Nanobody variants against the sulfur relay protein DsrH

The target was DsrH from Piscirickettsiaceae.

Target sequence: MLFILNKNNCIARMHIENAAKGDIILLIEEAVYAAIENNQPRLASDAKVYALEPDMQARGITAKQCQCDTEYVDYNGFVELVATNNPVRSAF

Starting nanobody: QVQLVESGGGLVQSGDSLRLSCTASGRLSSFNRVGWYRQAPGKRRELVADIIFERPPRYADSVKGRFTISRDNTKDTVYLQMNSLKPEDTAVYYCNARLYRRPREYWGKGTQVTVSS

Computed backbone of the complex, before any changes:
Amino acid sequence: MLFILNKNNCIARMHIENAAKGDIILLIEEAVYAAIENNQPRLASDAKVYALEPDMQARGITAKQCQCDTEYVDYNGFVELVATNNPVRSAF
Amino acid sequence: QVQLVESGGGLVQSGDSLRLSCTASGRLSSFNRVGWYRQAPGKRRELVADIIFERPPRYADSVKGRFTISRDNTKDTVYLQMNSLKPEDTAVYYCNARLYRRPREYWGKGTQVTVSS
């Protein structure tokens, strides 16, 4: 299941921590801060975690600051994730 | 569409060395992560080693000190040097690559490595 998170709050942390194998987490907007290595929750190894690169760049977050299993997508990659993963869940 | 082709597998004796190669049909530099996985009969596929762009290589604990992963972007090839091979290393070895900025992942068909005692 694809979870799109736009805030780095308790609800977002719950989704990241409880993600199962086969789940996909997409971090957008302020949720991209969850990818930074010293932040909790830890990105679970059982789920794929993507961060939207334009939102990372807008906030000055570099890949070197992030947990090593973080994957990145541009806007086209974001569209591809949504198009190929159903059902989608959003947490705002 | 990228194809990954592994080579260099075979039958060897315990203590021997092998070098695996994985050649990409496209530019290897387009991938954020490249690596080797292996699967023994009746077991799950497991990570052996990978390279995430610009970070030091990572290794499974069972192969640290014996195996070395490297990449040559000019030849579009990923290598796995396997030294001091053990019967436990017997498996099909798969090349894997993950595209930068897209949610796309590619696998090779695998190459058999068999280590006899």

All structures and binding effects described here were predicted from computer models, not measured.

1. The R55Y variant was dropped, being predicted to bind far worse than the starting design, the initial baseline. Binder Arg55 (numbered sequentially along the chain), in CDR2, had hydrogen-bonded to the backbone of target Ala63 and Cys66 and rested against Cys68. With tyrosine, no reliable binding pose emerged. A rigid, neutral ring probably could not reach those backbone groups as the flexible, positively charged arginine had.

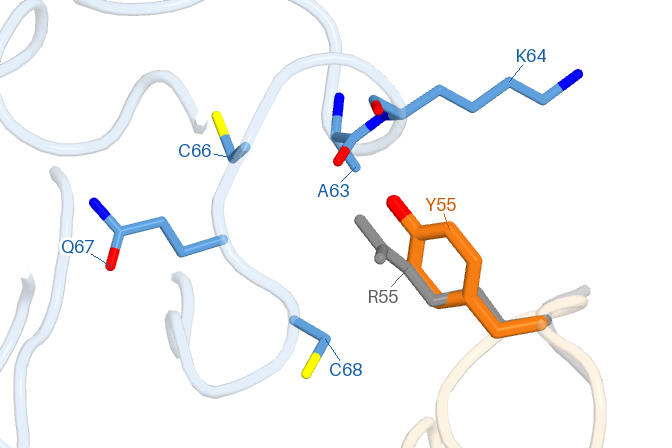
R55Y laid onto the baseline pose near target Ala63, Cys66 and Cys68, with the old side chain gray, the new one orange and target residues blue. Here and below, any dashes link polar atoms that lie close in one sampled model; the text counts only contacts that most of the models share.

2. The binder was altered by N32S, R102D and P103L. Its predicted grip was greatly loosened, and no pose was dependable. Asn32 in CDR1 had only grazed target Glu71. In CDR3, Arg102 had formed a salt bridge with target Asp74, while Pro103 lay against target Tyr50, Gly77, Glu80 and Leu81. Aspartate could repel Asp74, though the swaps were not separated.

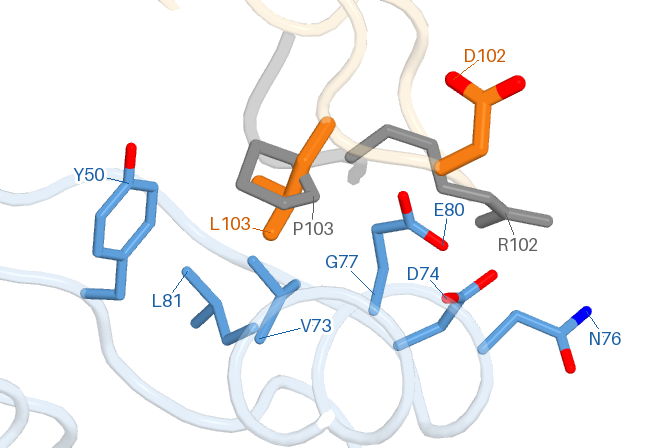
P103L and R102D near target Tyr50, Asp74, Gly77 and Leu81.

3. R55K with R101Y seemed to diminish predicted affinity, leaving the binding mode uncertain. Arg101 in CDR3 had paired with target Glu53, packed against Asp74 and hydrogen-bonded to it backbone to backbone. Tyrosine removed a positive charge between these acids, but the shortening at position 55 may also have mattered.

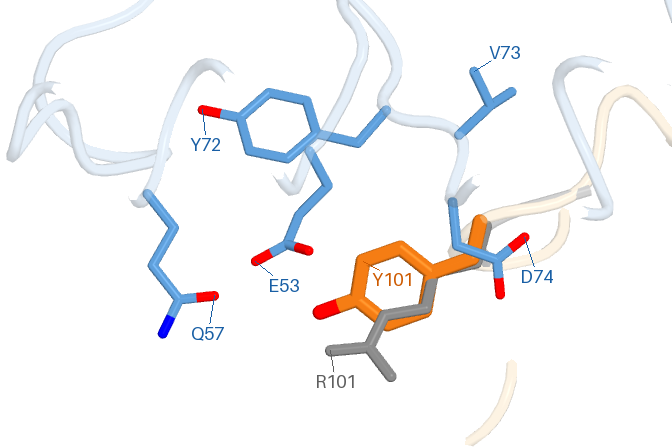
R101Y beside target Glu53, Tyr72 and Asp74.

4. The N32H variant was predicted to engage the target more strongly than the baseline did, and replaced it. Where asparagine had hardly reached target Glu71, histidine made a hydrogen bond, its ring presumably placing a donor closer to the carboxylate. Binder Phe53 also settled against target Ala63 and Tyr72, and binder Tyr100 against Tyr72.

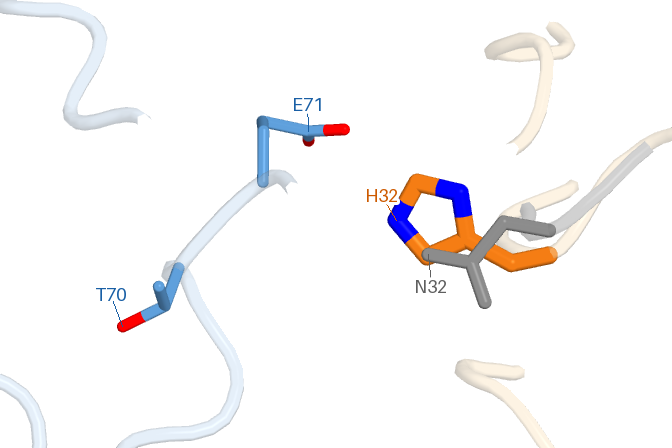
N32H beside target Thr70 and Glu71.

5. The R33F, F53Q and R55M variant was discarded, with far weaker predicted binding and no credible pose. Arg33 in CDR1 had formed salt bridges with target Asp69 and Glu71, which phenylalanine cannot make. Glutamine removed the ring lying on target Ala63 and Tyr72, and methionine lacked the hydrogen-bond donors of Arg55. Any of these losses could have contributed.

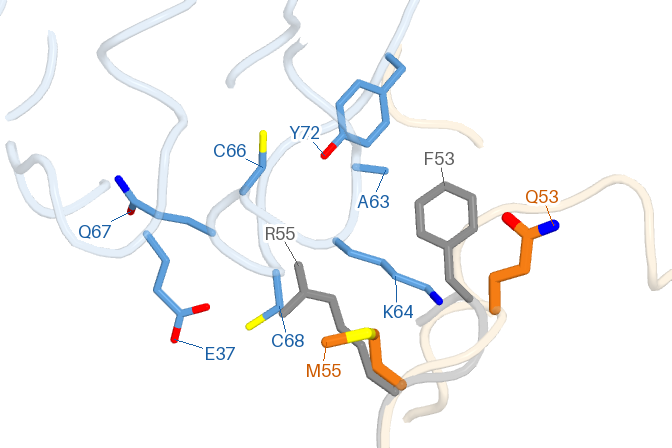
R55M and F53Q laid onto the baseline pose near target Ala63, Cys66, Cys68 and Tyr72.

6. The binder was altered by R55K and R101H, and its modelled grip was loosened. Lys55 gained a salt bridge with target Glu37 and kept the contacts with Cys66 and Cys68, but lost the bond to Ala63. His101 retained the backbone bonds to target Tyr72 and Asp74, while exchanging the Glu53 salt bridge for a hydrogen bond. Binder Tyr100 lost its own bond to Glu53. Weaker pairing with that acid may have outweighed the gains, which included binder Glu54 touching target Lys64.

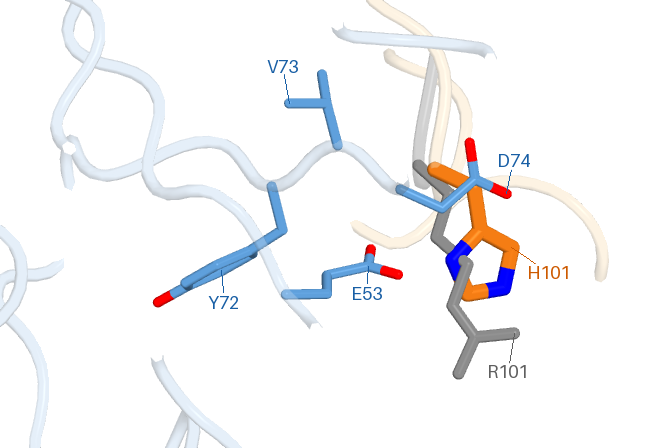
R101H beside target Glu53, Tyr72 and Asp74.

7. F53I, R55N and R101K together seemed to diminish predicted affinity sharply. No pose could be trusted, so the cause remained open. Lysine preserved the charge facing target Glu53, but isoleucine removed an aromatic ring from Tyr72, and asparagine may have been too short to reach the target backbone at Ala63 and Cys66.

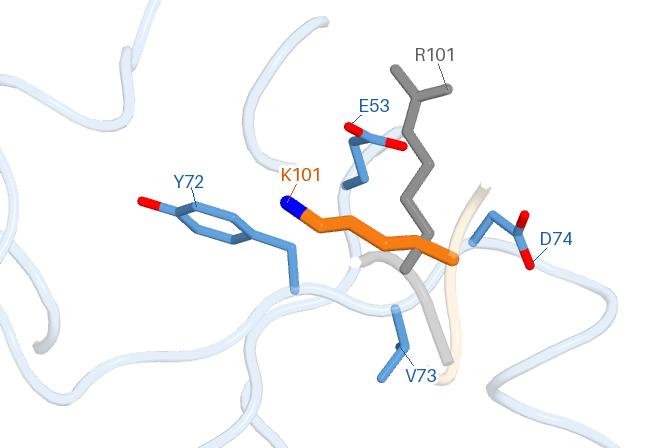
R101K near target Glu53, Val73 and Asp74.

8. The Y100L variant was computed to engage the target far less strongly than the baseline did. Tyr100 in CDR3 had hydrogen-bonded to target Glu53 and packed against Tyr72, whereas leucine made no lasting contact. Binder Phe53 also lost its contacts with target Ala63 and Tyr72. This suggested that a broad ring at position 100 supported the surrounding interface in a way a smaller aliphatic group could not.

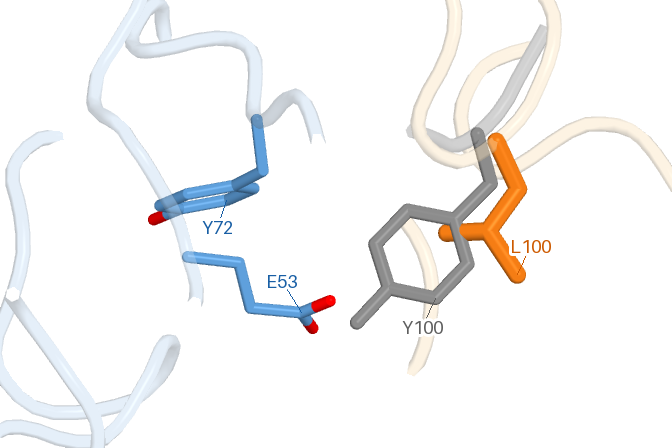
Y100L near target Glu53 and Tyr72.

9. The H32R, R102H and E105D variant was set aside, its predicted binding much poorer and its pose unresolved. Arginine replaced the histidine bonded to target Glu71, and the largely neutral His102 replaced an arginine that had paired with target Asp74 and touched Asn76. Shortening Glu105 in CDR3 might also have broken its salt bridge with target Lys48.

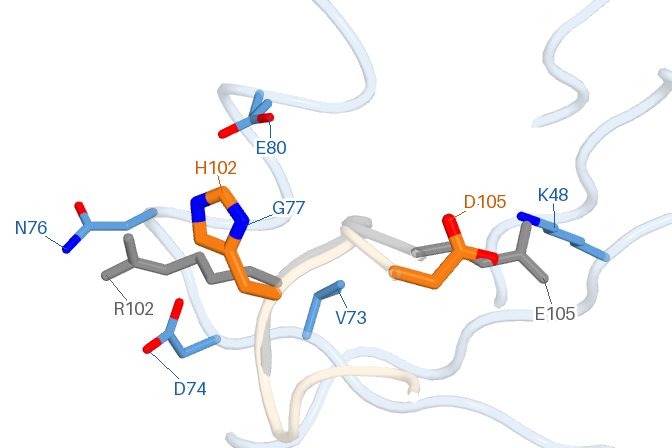
R102H and E105D near target Lys48, Asp74 and Asn76.

10. The binder was altered by P103N alone. Its predicted grip was severely loosened, with no convincing pose. Proline had fitted against target Tyr50, Gly77, Glu80 and Leu81. Its compact, nonpolar ring probably suited that patch while also restraining the shape of CDR3, and asparagine offered neither property.

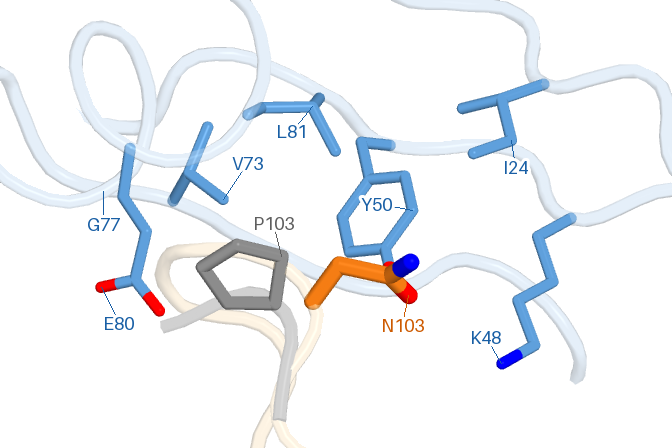
P103N laid onto the baseline pose near target Tyr50, Gly77, Glu80 and Leu81.

11. F53Y seemed to diminish modelled affinity. Phe53 in CDR2 had rested on target Ala63 and Tyr72, but tyrosine held no consistent contact. The added hydroxyl may have lacked room or a hydrogen-bond partner there.

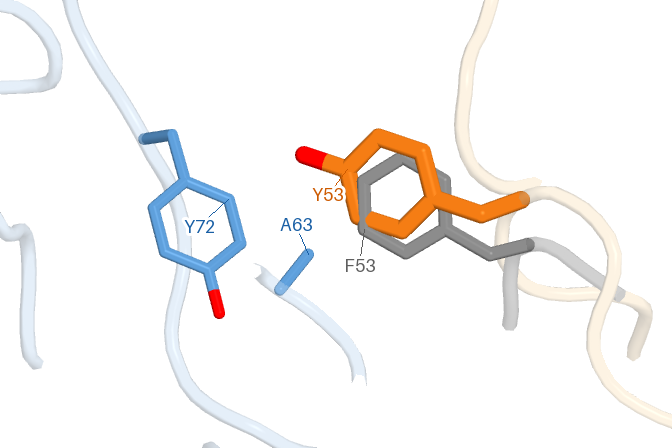
F53Y near target Ala63 and Tyr72.

12. The R55N, R98F and R102I variant was predicted to engage the target much less strongly than the baseline did, and yielded no reliable pose. It gave up the arginines that had bonded to the target backbone at Ala63 and Cys66, to Glu71 and to Asp74, respectively. Losing so much positive charge opposite an acidic surface was a plausible cause.

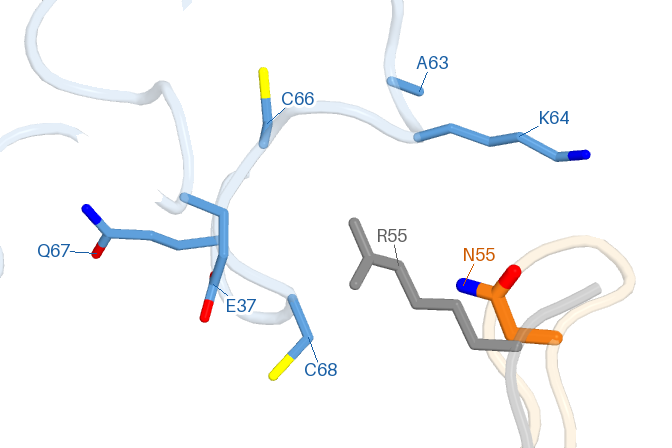
R55N near target Glu37, Ala63, Cys66 and Cys68.

13. The R98H and R101H variant was kept as the new baseline, being predicted to bind better. In CDR3, His98 replaced a salt bridge to target Glu71 with a hydrogen bond and packing. His101 did likewise at target Glu53, keeping its packing and backbone bonds. Binder His32 now touched target Tyr72 and binder Pro103 touched Val73, although Arg33 lost target Glu71 and Tyr100 lost Glu53. Closer fit may have compensated for the lost charge. Since R101H had also appeared in the weaker variant 6, its effect could not be judged apart from its partners.

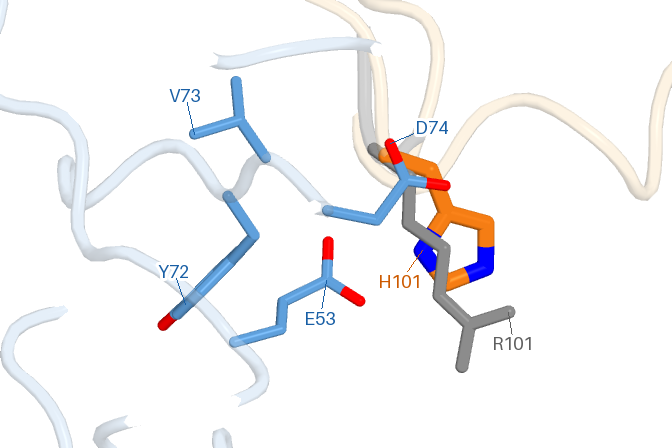
R101H amid target Glu53, Tyr72, Val73 and Asp74.

14. The binder was altered by H32E and P103Y. Its computed grip became far looser, and its placement was uncertain. Glutamate put a negative charge where histidine had bonded to target Glu71, while tyrosine may have crowded the proline's site beside target Tyr50, Val73 and Leu81. Either could have been responsible.

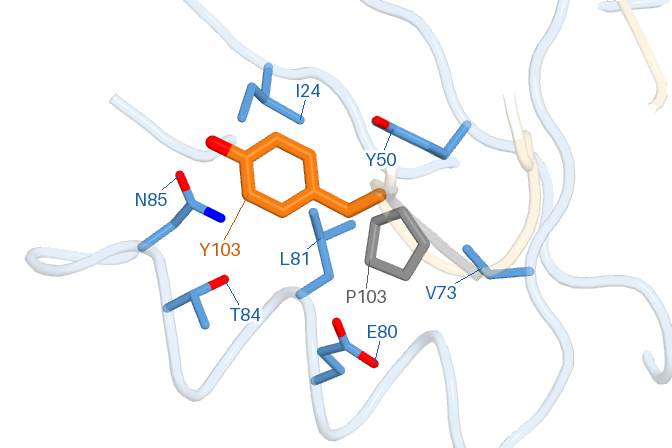
P103Y laid onto the baseline pose near target Tyr50, Val73, Glu80 and Leu81.

15. R33L, R58K and P103L seemed to diminish predicted affinity greatly, and no dependable pose was found. Leu33 could not preserve the salt bridge to target Asp69. Lys58 in CDR2 kept the charge but shortened a side chain that had contacted target Cys68 and Asp69. Leu103, though nonpolar, lacked proline's backbone constraint. Their separate effects were unknown.

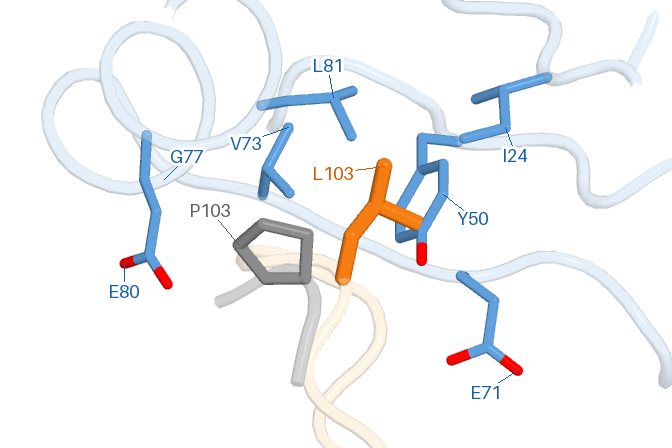
P103L laid onto the baseline pose near target Tyr50, Val73, Gly77 and Leu81.

16. The R33K, R55K and Y100W variant was predicted to engage the target more strongly than the baseline did, and was carried forward. Lys33 retained the salt bridge with target Asp69. Lys55 paired with target Glu37, bonded to the backbone of Lys64 and Cys66, and stayed against Cys68. The larger Trp100 covered target Ala63 as well as Tyr72, apparently taking over from binder Phe53, which lost both. Binder Glu54 met target Lys64, and binder His101 added a backbone hydrogen bond with target Glu53. No swap could be credited alone, and R55K had also occurred in weaker variants.

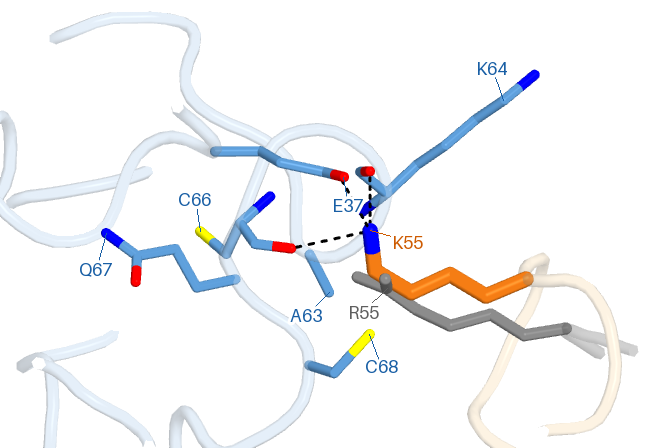
R55K near target Glu37, Lys64, Cys66 and Cys68.

Variant 16 was the best overall, combining N32H, R33K, R55K, R98H, Y100W and R101H. It was predicted to bind far better than the starting nanobody, with moderate confidence in the modelled interface.

Final sequence: QVQLVESGGGLVQSGDSLRLSCTASGRLSSFHKVGWYRQAPGKRRELVADIIFEKPPRYADSVKGRFTISRDNTKDTVYLQMNSLKPEDTAVYYCNAHLWHRPREYWGKGTQVTVSS

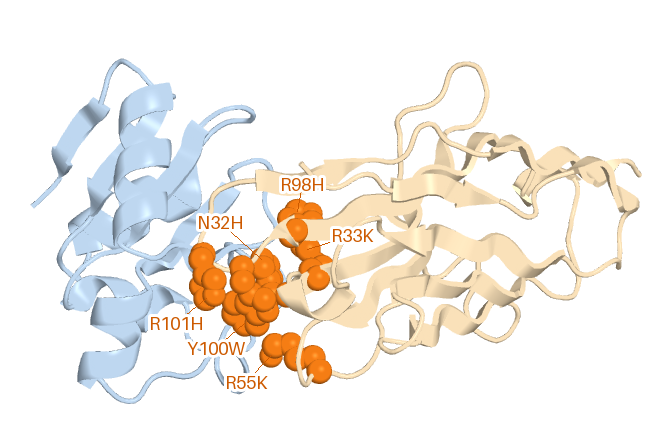
The final complex, with the target pale blue, the binder pale orange and side chains differing from the start as orange spheres.

The predictions favored a binder that met the target's acids with positive charges or well-placed hydrogen-bond donors. Histidines at binder positions 32 and 98 served target Glu71, and His101 served Glu53 while pairing with the target backbone at Tyr72 and Asp74. Basic side chains at 33 and 58 faced target Asp69, and those at 102 and 104 faced Asp74 and Glu80, while binder Glu105 complemented target Lys48. Position 55 favored a long, positive side chain able to reach the target backbone around Cys66.

For packing, the models favored a large aromatic residue at binder position 100 against target Tyr72, and proline at 103 against Tyr50, Val73 and Leu81. The clearest swaps to avoid, each tested alone, were R55Y, Y100L, P103N and, less severely, F53Y. Placing acids opposite the target's acids or stripping several positive charges in favor of mostly nonpolar groups also appeared unfavorable, though that evidence came only from combined swaps.